# Designing a nanobody against a DUF3795 domain-containing protein

The target is a DUF3795 domain-containing protein from Oscillibacter sp. 1-3.

Target sequence: MKRIPDEDCASICGLFCGACPSFPDECHGCLSDYVRKGCQNCADHGFLDCAVCHGVRRCCECQDFPCEKLREFSTKPVINGICNHASVIPDSLRMREVGIPQWLREKIEQHKCPACGELITWFDMGSHRCNGQKHP

Starting nanobody, numbered sequentially along the chain: EVQLLESGGGLVQPGGSLRLSCAASGRTDSIYAMAWFRQAPGKERELVSEIYKSGSTYYADSVKGRFTISRDNSKNTLYLQMNSLKPEDTAVYYCNAKTARRGRVDSYWGQGTLVTVSS

Modelled complex:
């Protein structure tokens, strides 16, 4: 059975974990019990520790949002013209506006291939192919 | 696409004031943040101030208390009120807009407006 992203995929920093190449085989989301060991978004950047320190579950709930740490995270790395971190601020703003459940519905639809139903990773947006066709 | 057009630059004496404007046109409904950057001769472009659609603002330490960023959403116009200007504020000031659509984030720049602070 293919796992559908739930609220654990609304990451602390604002990434949609359903678009991560590790989802779902190696990770069920940033806030789940099954997280890829050494995940760069949490382990390397200290977002879990920061959230605990500030008494929030996610950066979008923080009084300092969007803080310098989050702004700097959102600008790098850029790999082959793609920065998957670039979305964290606008996505966190959207989470605040419409709530997590509605935000998840939007992100799933945004990343779902209409032809094959698979979730398209951050890095394959605009280059996904199925049945010999390129999908947006 | 978003197009940005800056105005309001010029020559001013130390201690003076200027107000920069940036008119945004095109697909402005996807803008989630607008900012002012500046680049002095021989230096890298630096973020001066940013305003998010939520109303939250950011200011570089060098301009806090002297500069005020604001946005008129009805006119899609960004402003920077610059008070107590110093020679160190001399730079080309660039308007920046960040958009988010269907998981794609893009950044747009104006052509810049020159601010010279000199006695």
């Amino acid at each position: 059975m293919k796992r559908i992203p739930d609220e654990d995929c609304a990451s602390i920093c604002g990434l949609f974990c359903g678009a991560c190449p590790s989802f779902p085989d190696e990770c069920h989301g940033c806030l789940s019990d099954y997280v890829r060991k050494g995940c760069q978004n949490c382990a390397d950047h200290g977002f879990l520790d920061c959230a605990v320190c500030h008494g929030v579950r996610r950066c979008c709930e923080c009084q300092d949002f969007p803080c310098e740490k989050l702004r700097e995270f959102s600008t790098k790395p850029v790999i082959n013209g793609i920065c998957n971190h670039a979305s964290v601020i606008p996505d966190s703003l959207r989470m605040r506006e419409v709530g997590i459940p509605q935000w998840l519905r939007e992100k799933i639809e945004q990343h779902k291939c209409p032809a094959c139903g698979e979730l398209i990773t951050w890095f394959d947006m605009g280059s996904h192919r199925c049945n010999g066709q390129k999908h947006p | 696409e978003v197009q940005l057009l800056e105005s309001g630059g010029g020559l001013v004496q130390p201690g003076g004031s200027l107000r920069l404007s940036c008119a945004a046109s095109g697909r402005t409904d996807s803008i989630y943040a607008m900012a002012w950057f500046r680049q002095a001769p021989g230096k890298e472009r630096e973020l001066v101030s940013e305003i998010y659609k939520s109303g939250s603002t950011y200011y570089a330490d060098s301009v806090k208390g002297r500069f005020t960023i604001s946005r008129d959403n009805s006119k899609n116009t960004l402003y920077l009120q610059m008070n107590s200007l110093k020679p160190e504020d001399t730079a080309v000031y660039y308007c920046n807009a960040k958009t988010a659509r269907r998981g794609r984030v893009d950044s747009y720049w104006g052509q810049g407006t020159l601010v010279t602070v000199s006695s």

Every structure and outcome here is a computed prediction, and none has been measured.

## Round 1: lysine 53 to tyrosine, tyrosine 58 to asparagine

In silico, changing the binder's lysine 53 to tyrosine and tyrosine 58 to asparagine should sharply lower affinity for the target. Both positions are in CDR2. In the starting design, Lys53 forms a salt bridge with the target's Glu97, and Tyr58 rests against the target's Arg71.

The variant has no reliable pose, so its contacts are unknown. Tyrosine lacks the charge for a salt bridge, and asparagine may be too short to reach Arg71, but either replacement could be responsible. The starting design remains the incumbent, the best so far.

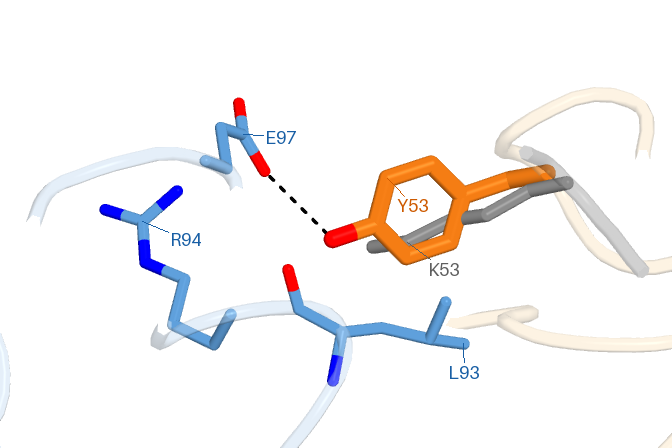
Lysine 53 to tyrosine, with the old side chain in gray, the new one in orange and the target's Leu93, Arg94 and Glu97 in blue. Each close-up shows one of several predicted models, with close polar atoms joined by dashes; only those that persist from model to model count as bonds in the text.

## Round 2: glutamate 50 to histidine, alanine 100 to isoleucine

Glutamate 50 to histidine in CDR2, together with alanine 100 to isoleucine in CDR3, greatly weakens predicted binding. The binder's Glu50 only grazes the target's Arg71, while Ala100 sits against the target's Pro90.

The modelled complex is too uncertain to interpret. Histidine removes a negative charge near an arginine, and isoleucine branches close to the backbone, where it could crowd Pro90. The two effects cannot be separated, and neither replacement is kept.

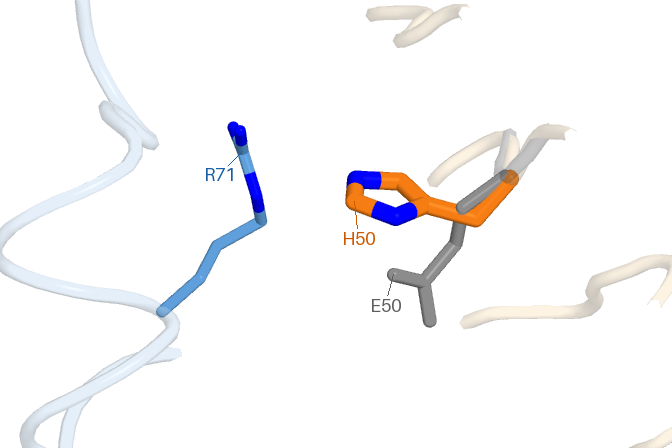
Glutamate 50 to histidine near the target's Arg71, with the variant laid onto the earlier design's pose.

## Round 3: serine 56 to tyrosine

In terms of predicted binding, serine 56 to tyrosine makes the binder far inferior to the incumbent. Ser56, in CDR2, brushes Phe65 and Pro66 in a target loop.

An aromatic ring might seem a natural partner for those two, yet the variant finds no convincing placement. Perhaps there is too little room beside the loop for so large a side chain. Serine stays.

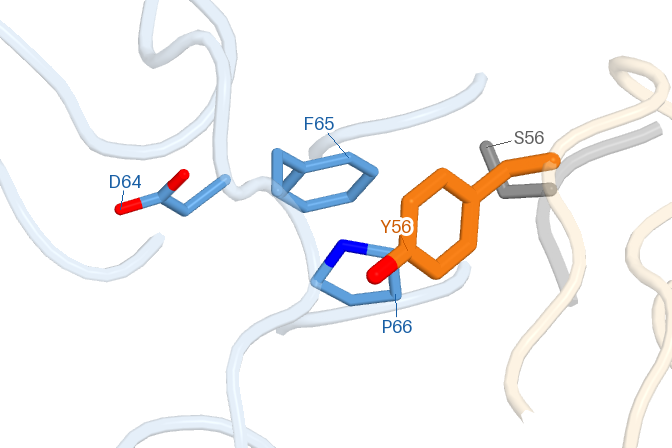
Serine 56 to tyrosine, with the target's Asp64, Phe65 and Pro66.

## Round 4: tyrosine 32 to isoleucine

The tyrosine 32 to isoleucine replacement severely compromises predicted affinity. Tyr32, in the binder's CDR1, lies against Ile89, Pro90 and Leu93, a hydrophobic patch on a helical part of the target.

Isoleucine is hydrophobic too, but it yields no dependable pose. The likely lesson is that shape matters here, since a short, branched side chain cannot cover the patch as a flat ring does. The incumbent stands.

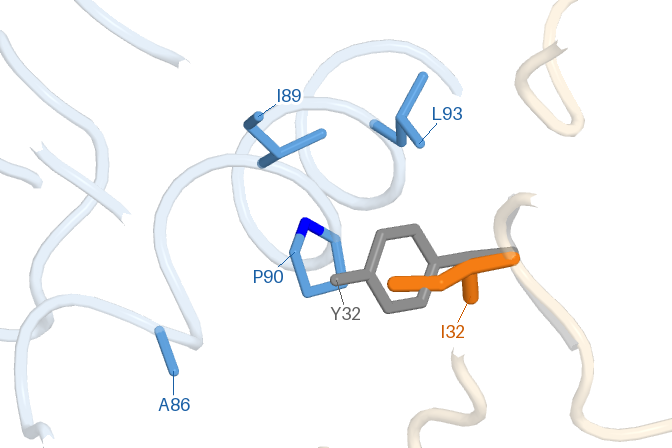
Tyrosine 32 to isoleucine, overlaid on the earlier design's pose, with the target's Ala86, Ile89, Pro90 and Leu93.

## Round 5: tyrosine 52 to tryptophan

In silico, tyrosine 52 to tryptophan should lower affinity substantially. The binder's Tyr52, in CDR2, touches both Pro66 in the target's loop and Ile89 in the hydrophobic patch.

Tryptophan preserves aromatic character, though with a larger ring system and no hydroxyl. The variant cannot be placed with confidence, so the contacts do not explain the loss. Tyr52 is retained.

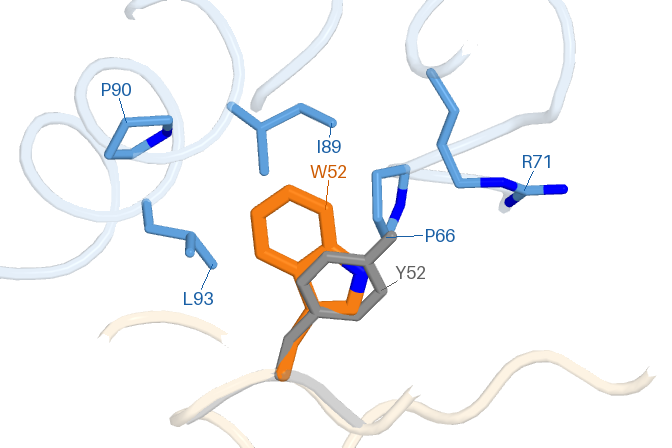
Tyrosine 52 to tryptophan, overlaid on the earlier design's pose, with the target's Pro66, Arg71, Ile89, Pro90 and Leu93.

## Round 6: tyrosine 32 to tryptophan, glycine 103 to leucine

Tyrosine 32 to tryptophan in CDR1, paired with glycine 103 to leucine in CDR3, weakens predicted binding. In the incumbent, Tyr32 covers the hydrophobic patch and the backbone of Gly103 hydrogen-bonds to the target's Gln110.

Again, no trustworthy pose emerges. Tryptophan may be too wide for its site, or leucine may put a greasy side chain in polar surroundings. The drop is milder than with isoleucine at 32, but the pairing obscures why. Both are discarded.

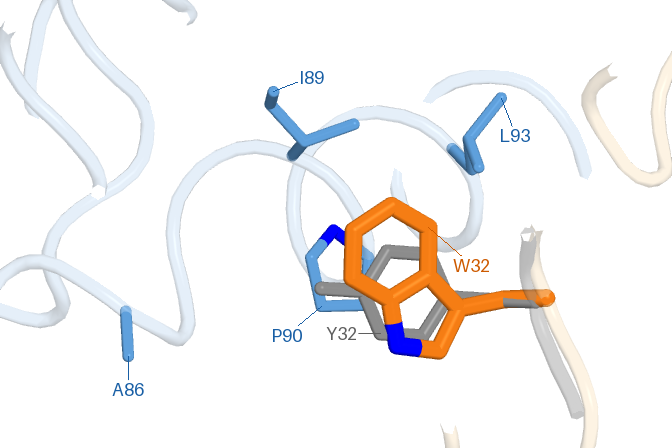
Tyrosine 32 to tryptophan, with the target's Ala86, Ile89, Pro90 and Leu93.

## Round 7: alanine 100 to tyrosine

For binding the target, alanine 100 to tyrosine is expected to make the binder superior to the incumbent. The alanine reaches only the target's Pro90. Tyr100 keeps that contact, extends to Ser87 and Asp91, and forms hydrogen bonds with Asp91 and Lys107.

Tyrosine seems well matched to this mixed surface, with a ring to lie against proline and a hydroxyl that can both donate and accept hydrogen bonds. This variant becomes the incumbent.

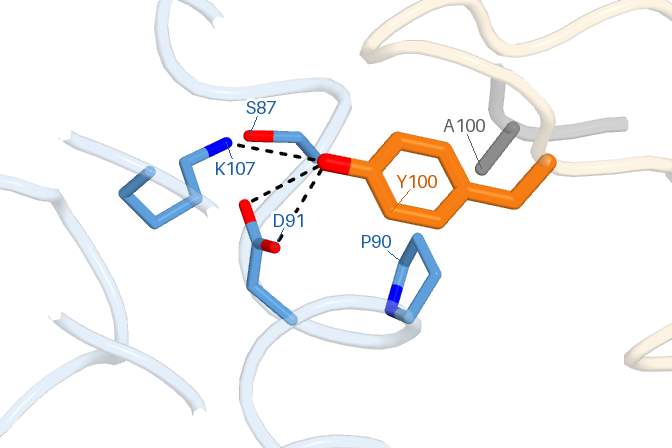
Alanine 100 to tyrosine, with the target's Ser87, Pro90, Asp91 and Lys107.

## Round 8: tyrosine 32 to valine, tyrosine 58 to aspartate

Replacing tyrosine 32 with valine and tyrosine 58 with aspartate badly compromises computed affinity. In the current incumbent, Tyr32 contacts the target's Pro90 and Leu93, and Tyr58 still leans on Arg71.

Two rings give way to short side chains, and the pose becomes uncertain. Valine plausibly shares isoleucine's poor coverage of the patch. Aspartate could in principle pair with Arg71, but any such benefit fails to rescue the combination. Neither is carried forward.

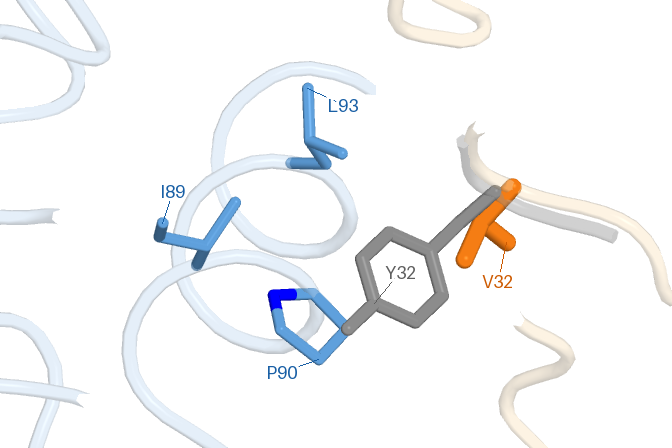
Tyrosine 32 to valine, overlaid on the earlier design's pose, with the target's Ile89, Pro90 and Leu93.

## Round 9: glycine 103 to serine

In silico, glycine 103 to serine should raise affinity. With Tyr100 in place, the binder's Gly103 makes only glancing contact with the target's Gln110. Ser103 hydrogen-bonds to Lys107, Gln110 and His111.

A small hydroxyl side chain appears to suit this polar stretch of helix, supplying a bonding group with little added bulk. Ser103 joins Tyr100 in the new incumbent.

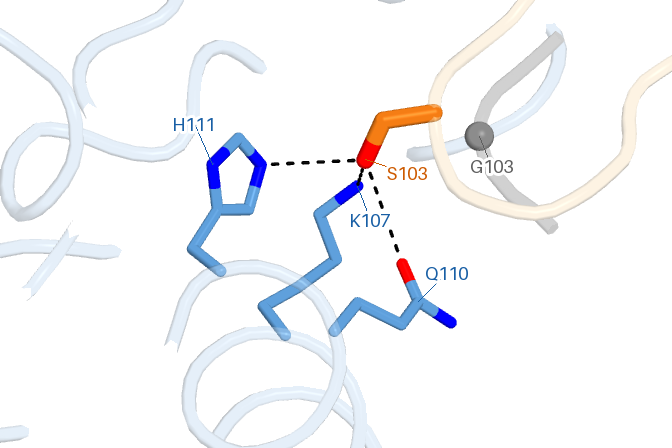
Glycine 103 to serine, with the target's Lys107, Gln110 and His111.

## Round 10: tyrosine 52 to arginine, arginine 102 to methionine

Tyrosine 52 to arginine in CDR2, along with arginine 102 to methionine in CDR3, greatly weakens modelled binding. Beforehand, Tyr52 sits against the target's Pro66 and Ile89, while Arg102 has just a fleeting contact with Gln110.

The variant lacks a credible pose. Trading a ring for a positive charge beside nonpolar residues, and near the target's Arg71, is a plausible cause, although the methionine may contribute. The incumbent is unchanged.

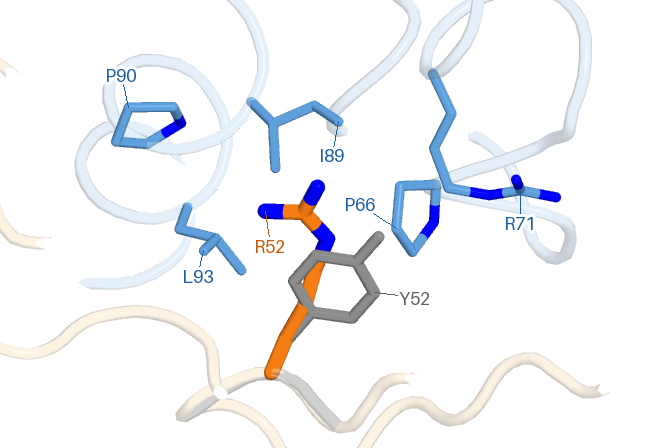
Tyrosine 52 to arginine, overlaid on the earlier design's pose, with the target's Pro66, Arg71, Ile89, Pro90 and Leu93.

## Round 11: serine 56 to threonine

In terms of predicted binding, serine 56 to threonine leaves the binder about level with the incumbent. Where serine skims the target's Phe65 and Pro66, threonine settles against Pro66.

The extra methyl group apparently fits but buys little. Taken with the tyrosine of round 3, this suggests that the position tolerates only modest growth. Ser56 stays.

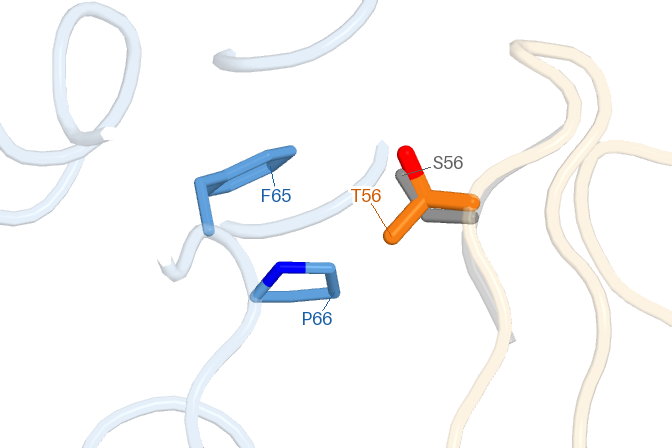
Serine 56 to threonine, with the target's Phe65 and Pro66.

## Round 12: serine 54 to asparagine, tyrosine 58 to glutamine

The double replacement of serine 54 with asparagine and tyrosine 58 with glutamine boosts predicted affinity. Ser54 hardly reaches the target's Leu93, whereas Asn54 rests against it. Gln58 preserves tyrosine's contact with the target's Arg71 and adds a hydrogen bond to it. Elsewhere, the binder's Tyr32 regains Ile89 and Tyr52 picks up Arg71.

Glutamine is one carbon longer than the asparagine and aspartate tried at 58, which may help it reach the arginine. All three came with a second replacement, however, so the credit here belongs to the pair. Both enter the incumbent.

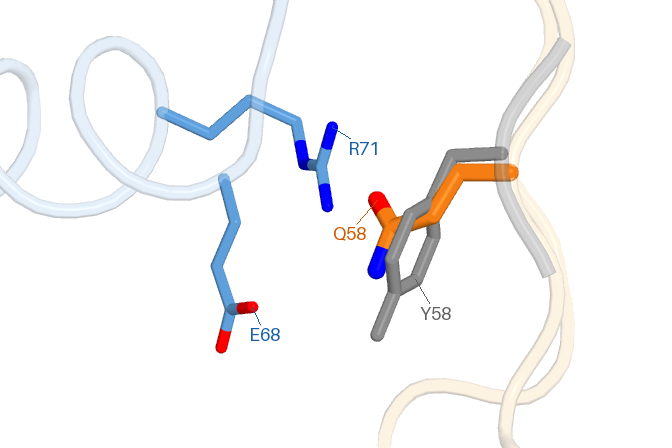
Tyrosine 58 to glutamine, with the target's Glu68 and Arg71.

## Round 13: tyrosine 32 to methionine

In silico, tyrosine 32 to methionine should lower affinity steeply. Tyr32 now spans the target's Ile89, Pro90 and Leu93, and without it the binder has no well-defined position.

Methionine is long, flexible and nonpolar, so greater reach than isoleucine or valine does not seem to be enough. The patch probably favors a rigid, flat partner. Tyrosine remains.

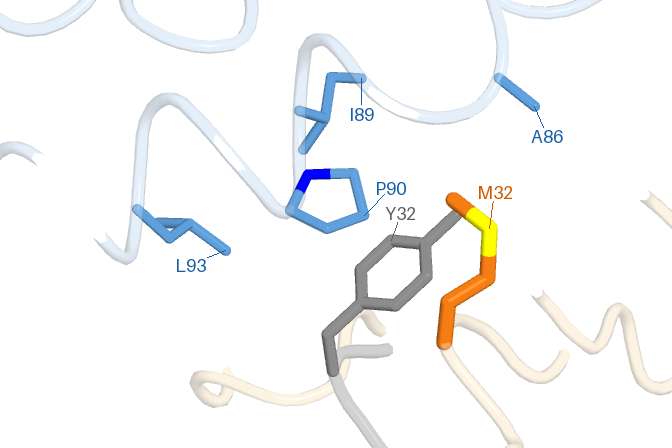
Tyrosine 32 to methionine, with the target's Ala86, Ile89, Pro90 and Leu93.

## Round 14: tyrosine 52 to tryptophan

Tyrosine 52 to tryptophan in the binder's CDR2 leaves predicted binding essentially as it is. Tyr52 contacts the target's Pro66, Arg71 and Ile89, and Trp52 holds the first two while losing Ile89.

The same replacement was very costly in round 5. Positions 54, 58, 100 and 103 have changed since then, and their added contacts may steady the complex enough to accommodate the larger ring. With nothing gained, the incumbent keeps Tyr52.

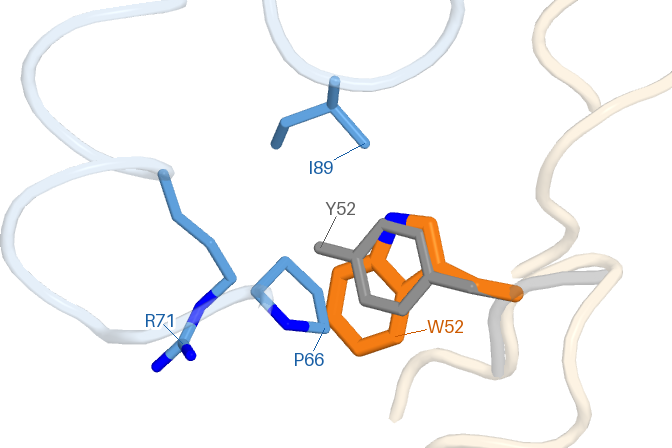
Tyrosine 52 to tryptophan, with the target's Pro66, Arg71 and Ile89.

## Round 15: tyrosine 100 to glutamate, valine 105 to phenylalanine

For binding the target, tyrosine 100 to glutamate with valine 105 to phenylalanine is expected to make the binder far inferior to the incumbent. In CDR3, Glu100 retains only the target's Pro90, losing the contacts with Ser87 and Asp91 and the hydrogen bonds to Asp91 and Lys107. Phe105 touches Ala86, as valine does, and adds Ser87 and Pro90. Meanwhile, the binder's Gln58 gains a hydrogen bond to the backbone of Pro66, and Tyr52 loses Arg71.

The new contacts evidently do not compensate. Losing tyrosine's bonds and putting a negative charge near Asp91 is the likeliest explanation, though phenylalanine is not tested alone. Neither is kept.

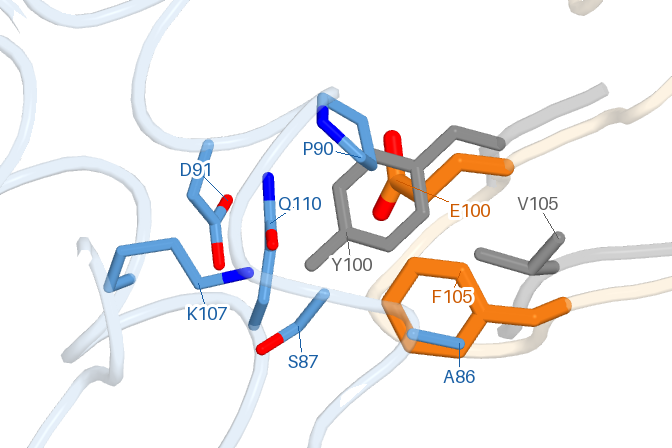
Tyrosine 100 to glutamate and valine 105 to phenylalanine, with the target's Ala86, Ser87, Pro90, Asp91, Lys107 and Gln110.

## Round 16: tyrosine 32 to arginine

The tyrosine 32 to arginine replacement heavily compromises predicted affinity. It removes the ring from the target's Ile89, Pro90 and Leu93, and leaves no reliable pose.

Those nonpolar side chains offer arginine's charge no partner. Since uncharged replacements also fare poorly, the loss of tyrosine's particular fit is probably the common cause. The incumbent stands.

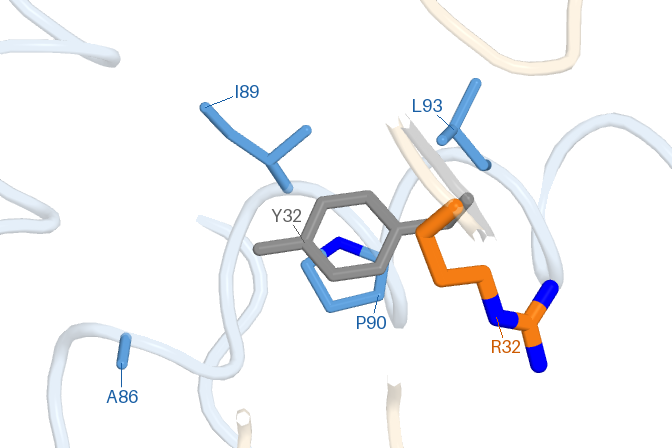
Tyrosine 32 to arginine, overlaid on the earlier design's pose, with the target's Ala86, Ile89, Pro90 and Leu93.

## The final design

The best design overall comes from round 12 and carries Asn54, Gln58, Tyr100 and Ser103. It is predicted to bind far better than the starting nanobody, with moderate confidence in the modelled interface.

Final sequence: EVQLLESGGGLVQPGGSLRLSCAASGRTDSIYAMAWFRQAPGKERELVSEIYKNGSTQYADSVKGRFTISRDNSKNTLYLQMNSLKPEDTAVYYCNAKTYRRSRVDSYWGQGTLVTVSS

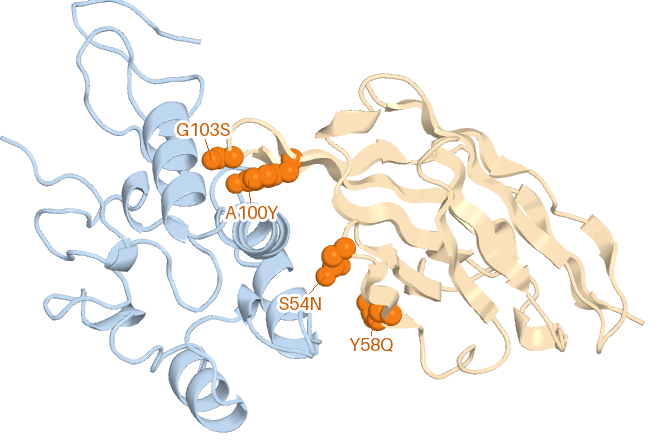
The whole final complex, with the target in pale blue, the binder in pale orange and the side chains that differ from the start as orange spheres.

## What this target wants from a binder

The predictions favor tyrosines around the target's Ile89, Pro90 and Leu93. The binder's Tyr32 covers that patch, and every variant without it fares worse. Tyr52 links Ile89 to Pro66 and Arg71, with tryptophan tolerated only in the improved design. Tyr100 lies against Pro90 while hydrogen-bonding to Asp91 and Lys107.

Around these rings, the models favor small or medium polar side chains. In the final complex, the binder's Ser103 bonds to the target's Lys107 and His111, and Ser56 to the backbone of Phe65. Gln58 bonds to Arg71 and Asn54 rests on Leu93, though those two are supported only as a pair. Val105 adds a small nonpolar contact with Ala86.

The predictions argue against replacing Tyr32 or putting a large ring at 56. More tentatively, because the evidence comes from paired replacements, they disfavor removing Lys53, arginine at 52, asparagine or aspartate at 58, isoleucine or glutamate at 100, and leucine at 103.